# Tuning an antibody Fv against a BrnT family toxin

The target is a bacterial BrnT family toxin: MRFEWDPGKATANLKKHGVSFEEAKTVFYDEFAVQFFDDAHSGQEDRFIMLGMSSEANLLVVCHCEREGEDVVRIISARKATKSETRHYSGG

The starting Fv, numbered sequentially along each chain: VH: QVQLQQWGAGLLKPSETLSLTCAVYGGSLSGQFWSWIRQPPGKGLEWIGEINYNGNTFYNPSLKSRVTMSVDTSKNQFSLKVSSVTAADTAVYFCARGVGTNPGYDVWGKGTTVTVSS VL: QSVLTQPPSASGTPGQRVSISCSGSSSDLRGSAVWWYQQLPGTAPKLLIFYNYKRPSGVPDRFSGSKSGTSASLAISGLRSEDEADYYCAAYLYSQSARVFGTGTKVTVL

Modelled complex:
């Protein structure tokens, strides 16, 4: 599994949300992470939301798309989950 | 390949509590929500609710006051209770795999017919 | 209350294309992905389409789905006698805080 992102968006995301895309990618190794289809932002490419635990023990919401089949994950944005969103997480 | 096996009492009197159980084979309860759906005779499907490994529940608001779902992680099972049943609760009840690491709603139990006598 | 409305029936001859619509109120399907099911009598529903257009492994490509804002459609091309069944759409509707199934369409092969 490989990851890519726009460096400018990564910088803006860190400034806005306090979450690096380096941290966000670790969510994809959480065996309890839950993926949702993001119909509102899916147009010419499918977009998804991953709700999962990062390596820094933060529950994150990571907006992404998949490229080259499912071999490449492109990270679009990342933030900490809200209280309401935490209820959807299936891990401890 | 994940498979679901469901069971429970099929004949009830009004005011009794419906109780159904669904066992998950070939997979873990974790990473997914687990759902109950019902279908009255000759009618369409109605979503009842879903529960995850942690016991978090999301119920159809129209049924929420009478519905309780639970998980038994040691047995790899989840269950449905519907209290104060009436003839309107007569239906085939299905368990299904919900949203999770898979898109969900792709694996269904075979159904349990529940009849509430008048 | 709010339902996803489907035509009650659709029919075609073998080899024809049949389309089934699925619609809610003007805002119900905005932001909601649509799923499609085939149900034979006495059986559980079988998933045909998820995420508006994607097919699970084993579902033939003659089944296709699409969605345009507030309306979704299932198409069955190359209609076969084995396609005679009930078909349901489904989506999570935020207005109702619930997953909702469509009213169902009986497809008859003539």
């Amino acid at each position: 599994m490989r990851f890519e992102w726009d460096p400018g968006k990564a910088t803006a995301n860190l400034k806005k949300h306090g979450v690096s895309f380096e941290e966000a990618k670790t969510v994809f190794y959480d065996e309890f992470a839950v993926q949702f289809f993001d119909d509102a932002h899916s147009g010419q490419e499918d977009r998804f939301i991953m709700l999962g635990m990062s390596s820094e023990a933060n529950l994150l919401v990571v907006c992404h798309c998949e490229r080259e089949g499912e071999d490449v994950v492109r990270i679009i944005s990342a933030r900490k989950a809200t209280k309401s969103e935490t209820r959807h997480y299936s891990g401890g | 390949q994940v498979q679901l096996q469901q069971w429970g009492a099929g004949l009830l009197k009004p005011s009794e509590t419906l109780s159904l159980t669904c066992a998950v084979y070939g997979g873990s309860l974790s990473g997914q929500f687990w759902s109950w759906i019902r279908q009255p005779p000759g009618k369409g499907l109605e979503w009842i609710g879903e529960i995850n490994y942690n016991g978090n529940t999301f119920y159809n608001p129209s049924l929420k006051s009478r519905v309780t779902m639970s998980v038994d992680t040691s047995k790899n099972q989840f269950s449905l209770k519907v209290s104060s049943v009436t003839a309107a609760d007569t239906a085939v009840y299905f368990c299904a795999r919900g949203v999770g690491t898979n898109p969900g709603y792709d694996v269904w139990g075979k159904g349990t017919t529940v009849t509430v006598s008048s | 209350q709010s339902v996803l409305t489907q035509p009650p029936s659709a029919s075609g001859t073998p080899g024809q294309r049949v389309s089934i619509s699925c619609s809610g109120s003007s805002s119900d399907l905005r932001g909601s992905a649509v799923w499609w099911y085939q149900q034979l009598p006495g059986t559980a529903p079988k998933l045909l389409i998820f995420y508006n257009y994607k097919r699970p492994s084993g579902v033939p490509d003659r089944f296709s789905g699409s969605k345009s804002g507030t309306s979704a459609s299932l198409a069955i091309s190359g209609l076969r006698s084995e396609d005679e069944a009930d078909y349901y759409c489904a989506a999570y509707l935020y207005s109702q805080s619930a997953r909702v199934f469509g009213t169902g369409t009986k497809v008859t092969v003539l």

Every structure and binding outcome here comes from prediction, not measurement.

## Step 1: VH G to R at position 100; VL Y to F at 51, S to A at 97

Judged against the starting design, this variant's predicted hold is far looser. Originally, VH G100 (CDR-H3) grazes target V34 and Q35, VL Y51 (CDR-L2) rests against target F37 and F48, and VL S97 (CDR-L3) has no stable contact. The variant cannot be placed reliably, leaving the cause unclear.

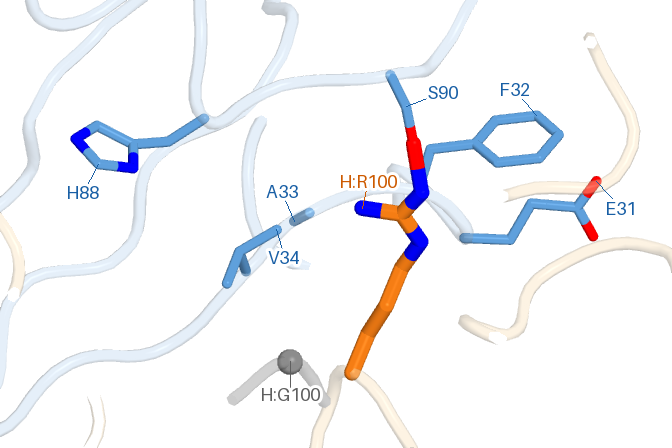
VH G (gray) to R (orange) at position 100, with target E31 through V34 in blue. These views use one predicted model apiece and draw its polar contacts as dashes; the text follows the consensus of the predictions, so the two can differ.

## Step 2: VH Q to Y at position 32, T to S at 101

The predicted consequence is greatly weakened binding. VH Q32 (CDR-H1) only brushes target S90, and VH T101 (CDR-H3) target E31 and A33. No dependable pose emerges, and such light contacts don't explain why.

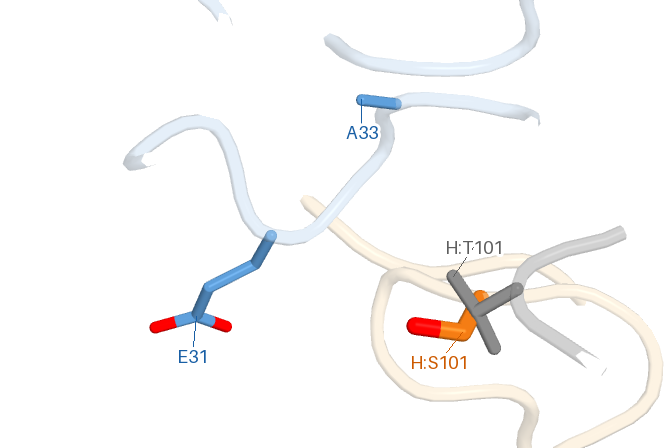
VH T to S at position 101, beside target E31 and A33.

## Step 3: VH S to R at position 30, P to Q at 103

This pair is favorable for predicted binding and becomes the parent for subsequent swaps. VH R30 (CDR-H1) lies against target F32, as serine did. In CDR-H3, VH Q103 replaces an unengaged proline, touching target F36 and hydrogen-bonding to the target's Q35 backbone. That amide plausibly helps, though neither swap is tested alone.

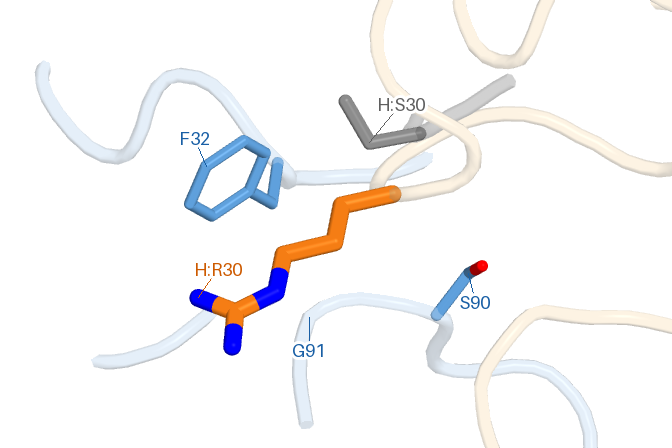
VH S to R at position 30, near target F32, S90 and G91.

## Step 4: VH G to R at position 100; VL Y to F at 51, S to D at 95

Compared with the parent, the modelled hold is looser. VH R100 keeps glycine's backbone bond to target Q35, adds bonds to the target's E31 and A33 backbone, and covers its F32 and V34. VL F51 trades tyrosine's bond to target Q35 for contact with target F36, while VL D95 (CDR-L3) stays unengaged. Two VH backbone bonds to target S90 disappear, possibly offsetting the gains.

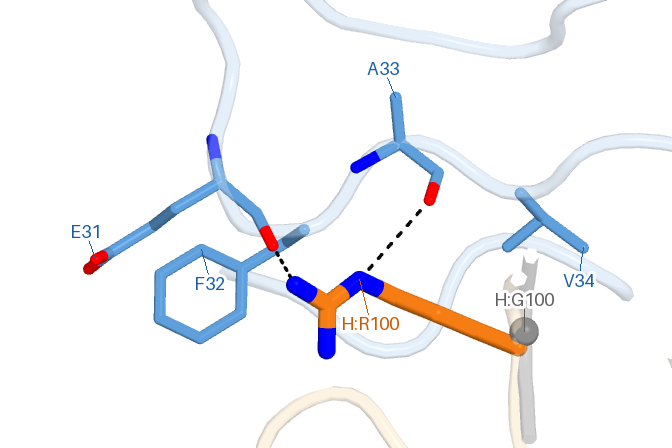
VH G to R at position 100, alongside target E31 through V34.

## Step 5: VH N to D at position 54; VL Y to I at 51, Y to G at 53

The expected result is much weaker binding, with no trustworthy pose. In the parent, VH N54 (CDR-H2) bonds to the backbone of target Y89 and G92; aspartate cannot donate such bonds. The CDR-L2 swaps remove rings that meet target F37, F48 and D46. Any of these losses could matter.

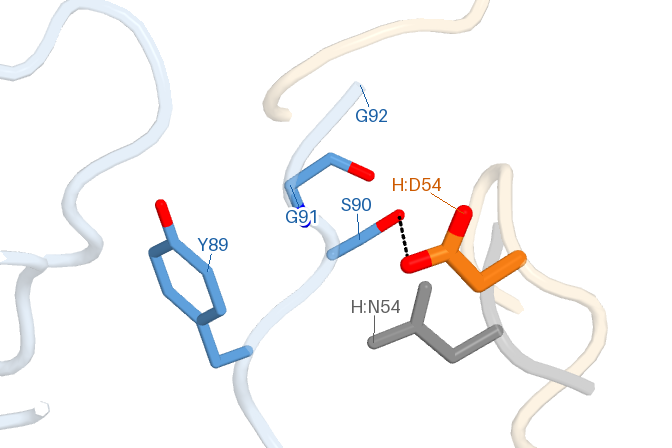
VH N to D at position 54, near target Y89 through G92.

## Step 6: VH G to R at position 100; VL R to E at 30, Y to F at 51

These swaps favor predicted binding and carry forward. VH R100 again grips target E31 through Q35, and VL F51 nestles against target F36, F37 and F48. VL E30 (CDR-L1) skims target D39, where arginine had no lasting contact.

Steps 1 and 4 share the swaps at 100 and 51, so the accompanying swap appears decisive, although its contacts don't show why.

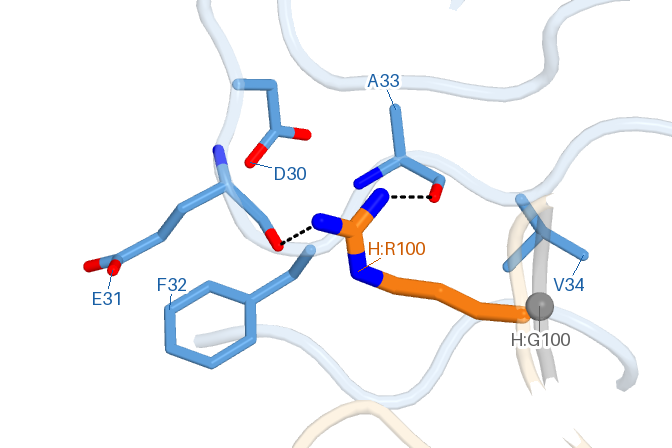
VH G to R at position 100, with target D30 through V34.

## Step 7: VH G to V at position 98, T to S at 101; VL Y to F at 92

Against the parent, the computed hold is firmer, and all three swaps stay. VH position 98 (CDR-H3) remains without stable target contact, and VH S101 preserves the backbone bond to target Q35. VL position 92 (CDR-L3) leaves target F36 and just reaches target H88. These contacts don't explain the gain; it may be indirect, since VH F33 now meets target H88 and VH N52 bonds to target S90.

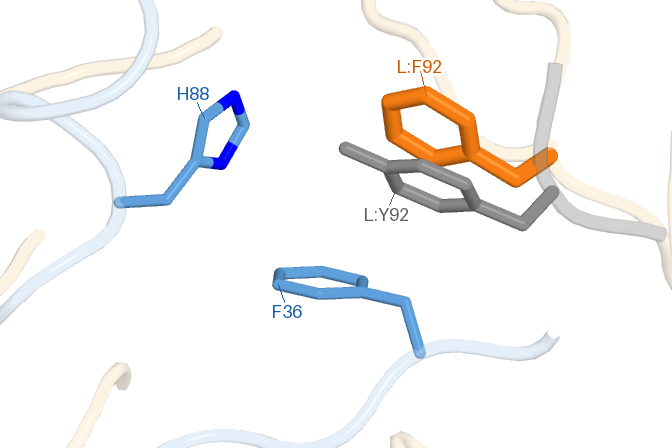
VL Y to F at position 92, with target F36 and H88.

## Step 8: VH Q to Y at position 32; VL S to Q at 32, Q to E at 96

The predicted effect is strengthened binding, giving a new parent. VL Q32 (CDR-L1) settles against target D39, which the shorter serine only grazed. VH Y32 still just brushes target S90, and VL E96 (CDR-L3) stays unengaged. Nearby, VL F92 and Y94 gain contact with target F36, and VL Y94 with target I49, so better hydrophobic packing may contribute.

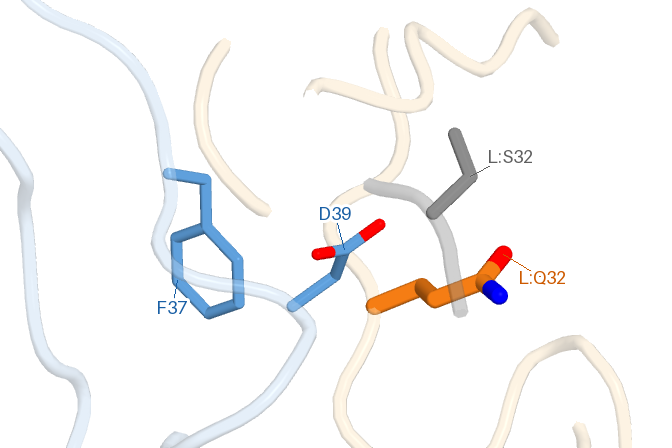
VL S to Q at position 32, beside target F37 and D39.

## Step 9: VH F to D at position 58; VL K to Y at 54

This pair is unfavorable for modelled binding. VH D58 (CDR-H2) gains a salt bridge to target R87 but gives up the ring that lay against target R87 and H88. VL Y54 (CDR-L2) bonds to target D46, abandoning lysine's salt bridges to target E66 and E70. The new contacts apparently don't repay those lost.

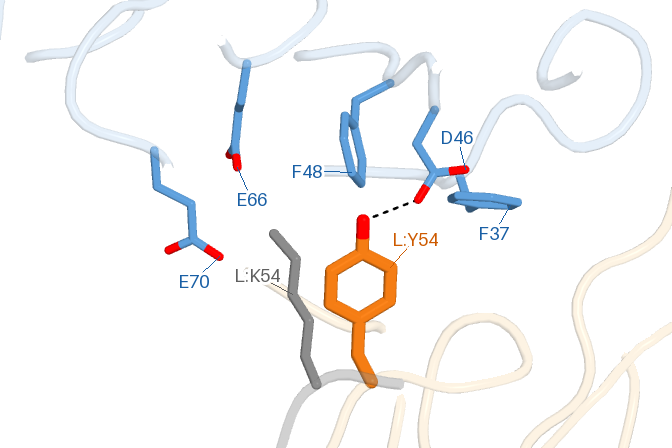
VL K to Y at position 54, among target D46, E66 and E70.

## Step 10: VH F to Q at position 33; VL G to Y at 31, F to I at 92

Relative to the parent, the predicted grip is far looser, and the pose shifts. VH Q33 (CDR-H1) exchanges ring contact with target H88 for a bond to target S90. VL I92 loses target F36, while VL Y31 (CDR-L1) grazes only target D39, where glycine skirted a wider patch. Lost aromatic packing or added bulk could be responsible.

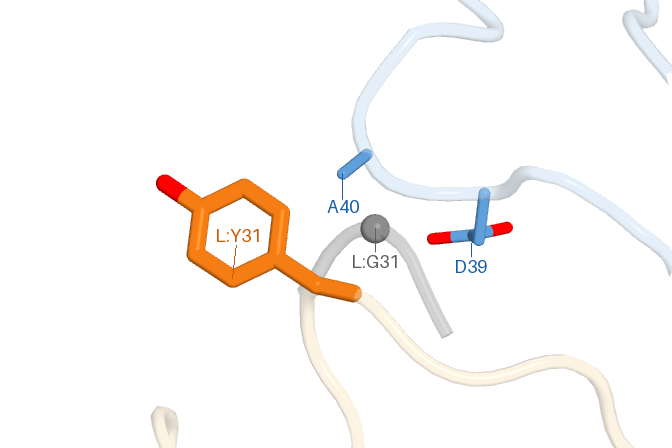
VL G to Y at position 31, near target D39 and A40, with the parent overlaid on the new pose.

## Step 11: VH F to L at position 58, R to Y at 100; VL N to W at 52

The computed consequence is sharply weakened binding, in a different pose. VH Y100 leaves arginine's site along target E31 through Q35 for target F36, I49 and E85. VH L58 hardly reaches target R87 and H88, and VL W52 (CDR-L2) loses asparagine's faint contact with target F37 and D46. The rearrangement obscures each swap's share.

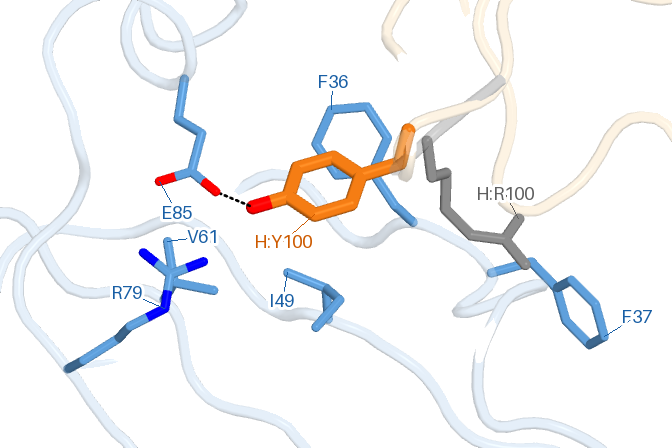
VH R to Y at position 100, near target F36, I49 and E85, with the parent overlaid on the new pose.

## Step 12: VH Q to T at position 103; VL L to Y at 93

These swaps are about neutral for predicted binding, so the parent stays. VH T103 keeps contact with target F36 but drops the bond to target Q35, suggesting that bond is dispensable. VL position 93 (CDR-L3) merely skims target D39 with either side chain.

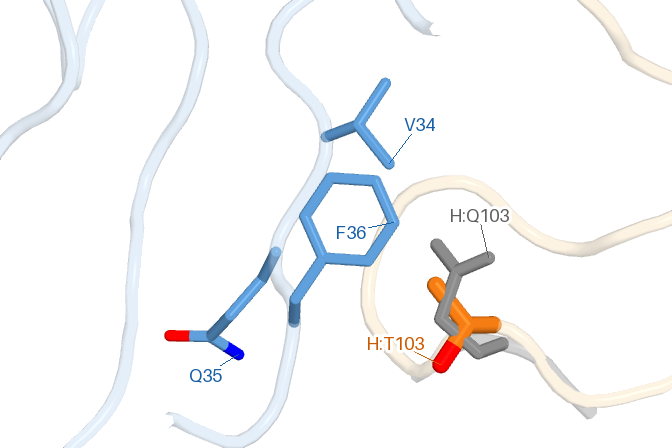
VH Q to T at position 103, beside target V34, Q35 and F36.

## Step 13: VH N to Y at position 56, R to I at 100; VL L to H at 93

Next to the parent, this variant's expected hold is much looser. VH Y56 (CDR-H2) still leans on target R87, and VL H93 loses a marginal contact with target D39. VH I100 retains target F32, V34 and Q35 but cannot supply arginine's bond to the target's E31 backbone, one possible contributor to the drop.

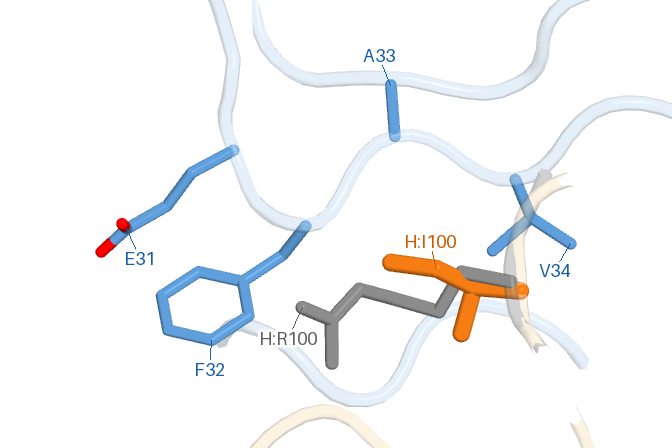
VH R to I at position 100, alongside target E31 through V34.

## Step 14: VH Q to P at position 103; VL F to Y at 51, F to Y at 92

The modelled result of these reversions is far weaker binding. VH P103 touches target F36 but loses the bond to target Q35, as does VH S101. VL Y51 bonds to target Q35 but leaves target F36, while VL Y92 adds a bond to target H88. Proline may constrain CDR-H3, or the hydroxyls may suit this aromatic patch poorly.

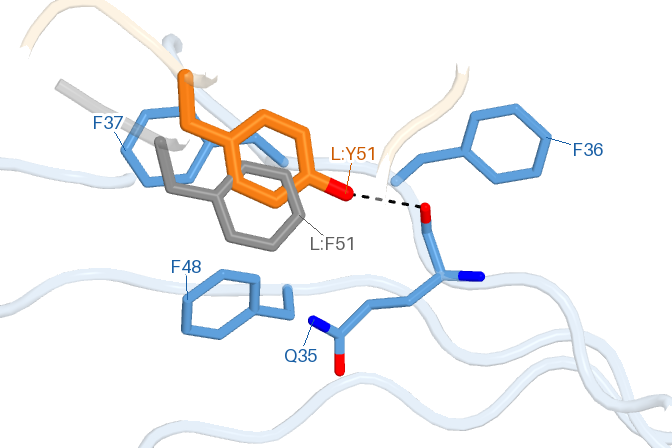
VL F to Y at position 51, among target Q35, F36, F37 and F48.

## Step 15: VH N to R at position 52; VL G to A at 31, Y to F at 94

This trio is strongly unfavorable for predicted binding. VL F94 (CDR-L3) lacks the hydroxyl that bonded to target E85. VH R52 (CDR-H2) bonds to the target's H88 backbone instead of its S90, and neighboring VH N56 and T57 lose target R87. VL A31, like glycine, makes only glancing contact. Either disruption could explain the decline.

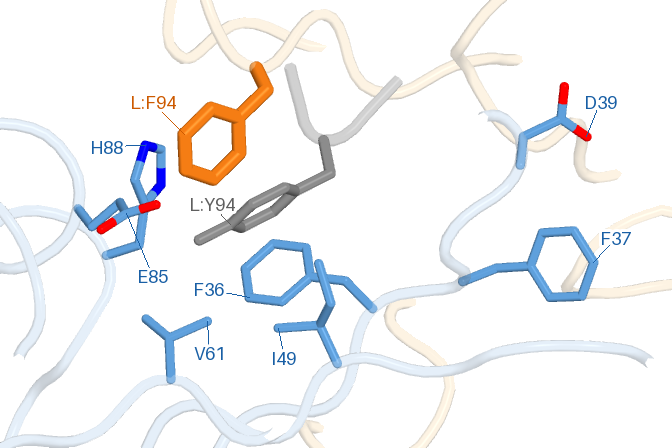
VL Y to F at position 94, near target F36, I49, E85 and H88.

## What this target wants

The best design comes from step 8, carries the swaps from steps 3, 6 and 7 too, and is predicted to bind far better than the start: VH: QVQLQQWGAGLLKPSETLSLTCAVYGGSLRGYFWSWIRQPPGKGLEWIGEINYNGNTFYNPSLKSRVTMSVDTSKNQFSLKVSSVTAADTAVYFCARVVRSNQGYDVWGKGTTVTVSS VL: QSVLTQPPSASGTPGQRVSISCSGSSSDLEGQAVWWYQQLPGTAPKLLIFFNYKRPSGVPDRFSGSKSGTSASLAISGLRSEDEADYYCAAFLYSESARVFGTGTKVTVL

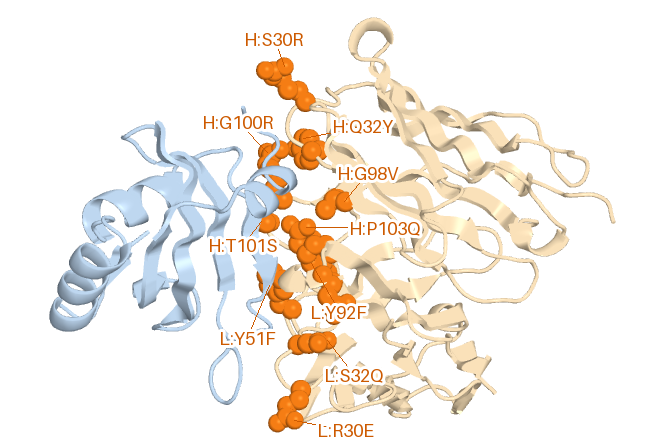
The final complex, with the target pale blue, the binder pale orange and changed side chains as orange spheres.

Because the swaps come in groups, individual preferences remain inferences. The predictions favor aromatic rings at VL 51, 92 and 94 around the target's F36, F37 and F48 patch: phenylalanine at the first two, and tyrosine at 94 to bond with target E85. They also favor phenylalanine at VH 33 and 58, by target R87 and H88.

On the polar side, they favor arginine at VH 100 along the target's E31 to Q35 backbone, though its gain appears only alongside VL E30 and F51. VH N52 suits target S90, VL Q32 reaches target D39, and VL K54 complements target E66 and E70. VH 103 accepts glutamine or threonine against target F36.

The predictions disfavor combinations that trade those rings for polar or aliphatic side chains, replace VH R100, or enlarge VL G31. A new hydrogen bond or salt bridge is no guarantee of better predicted binding when established packing is lost.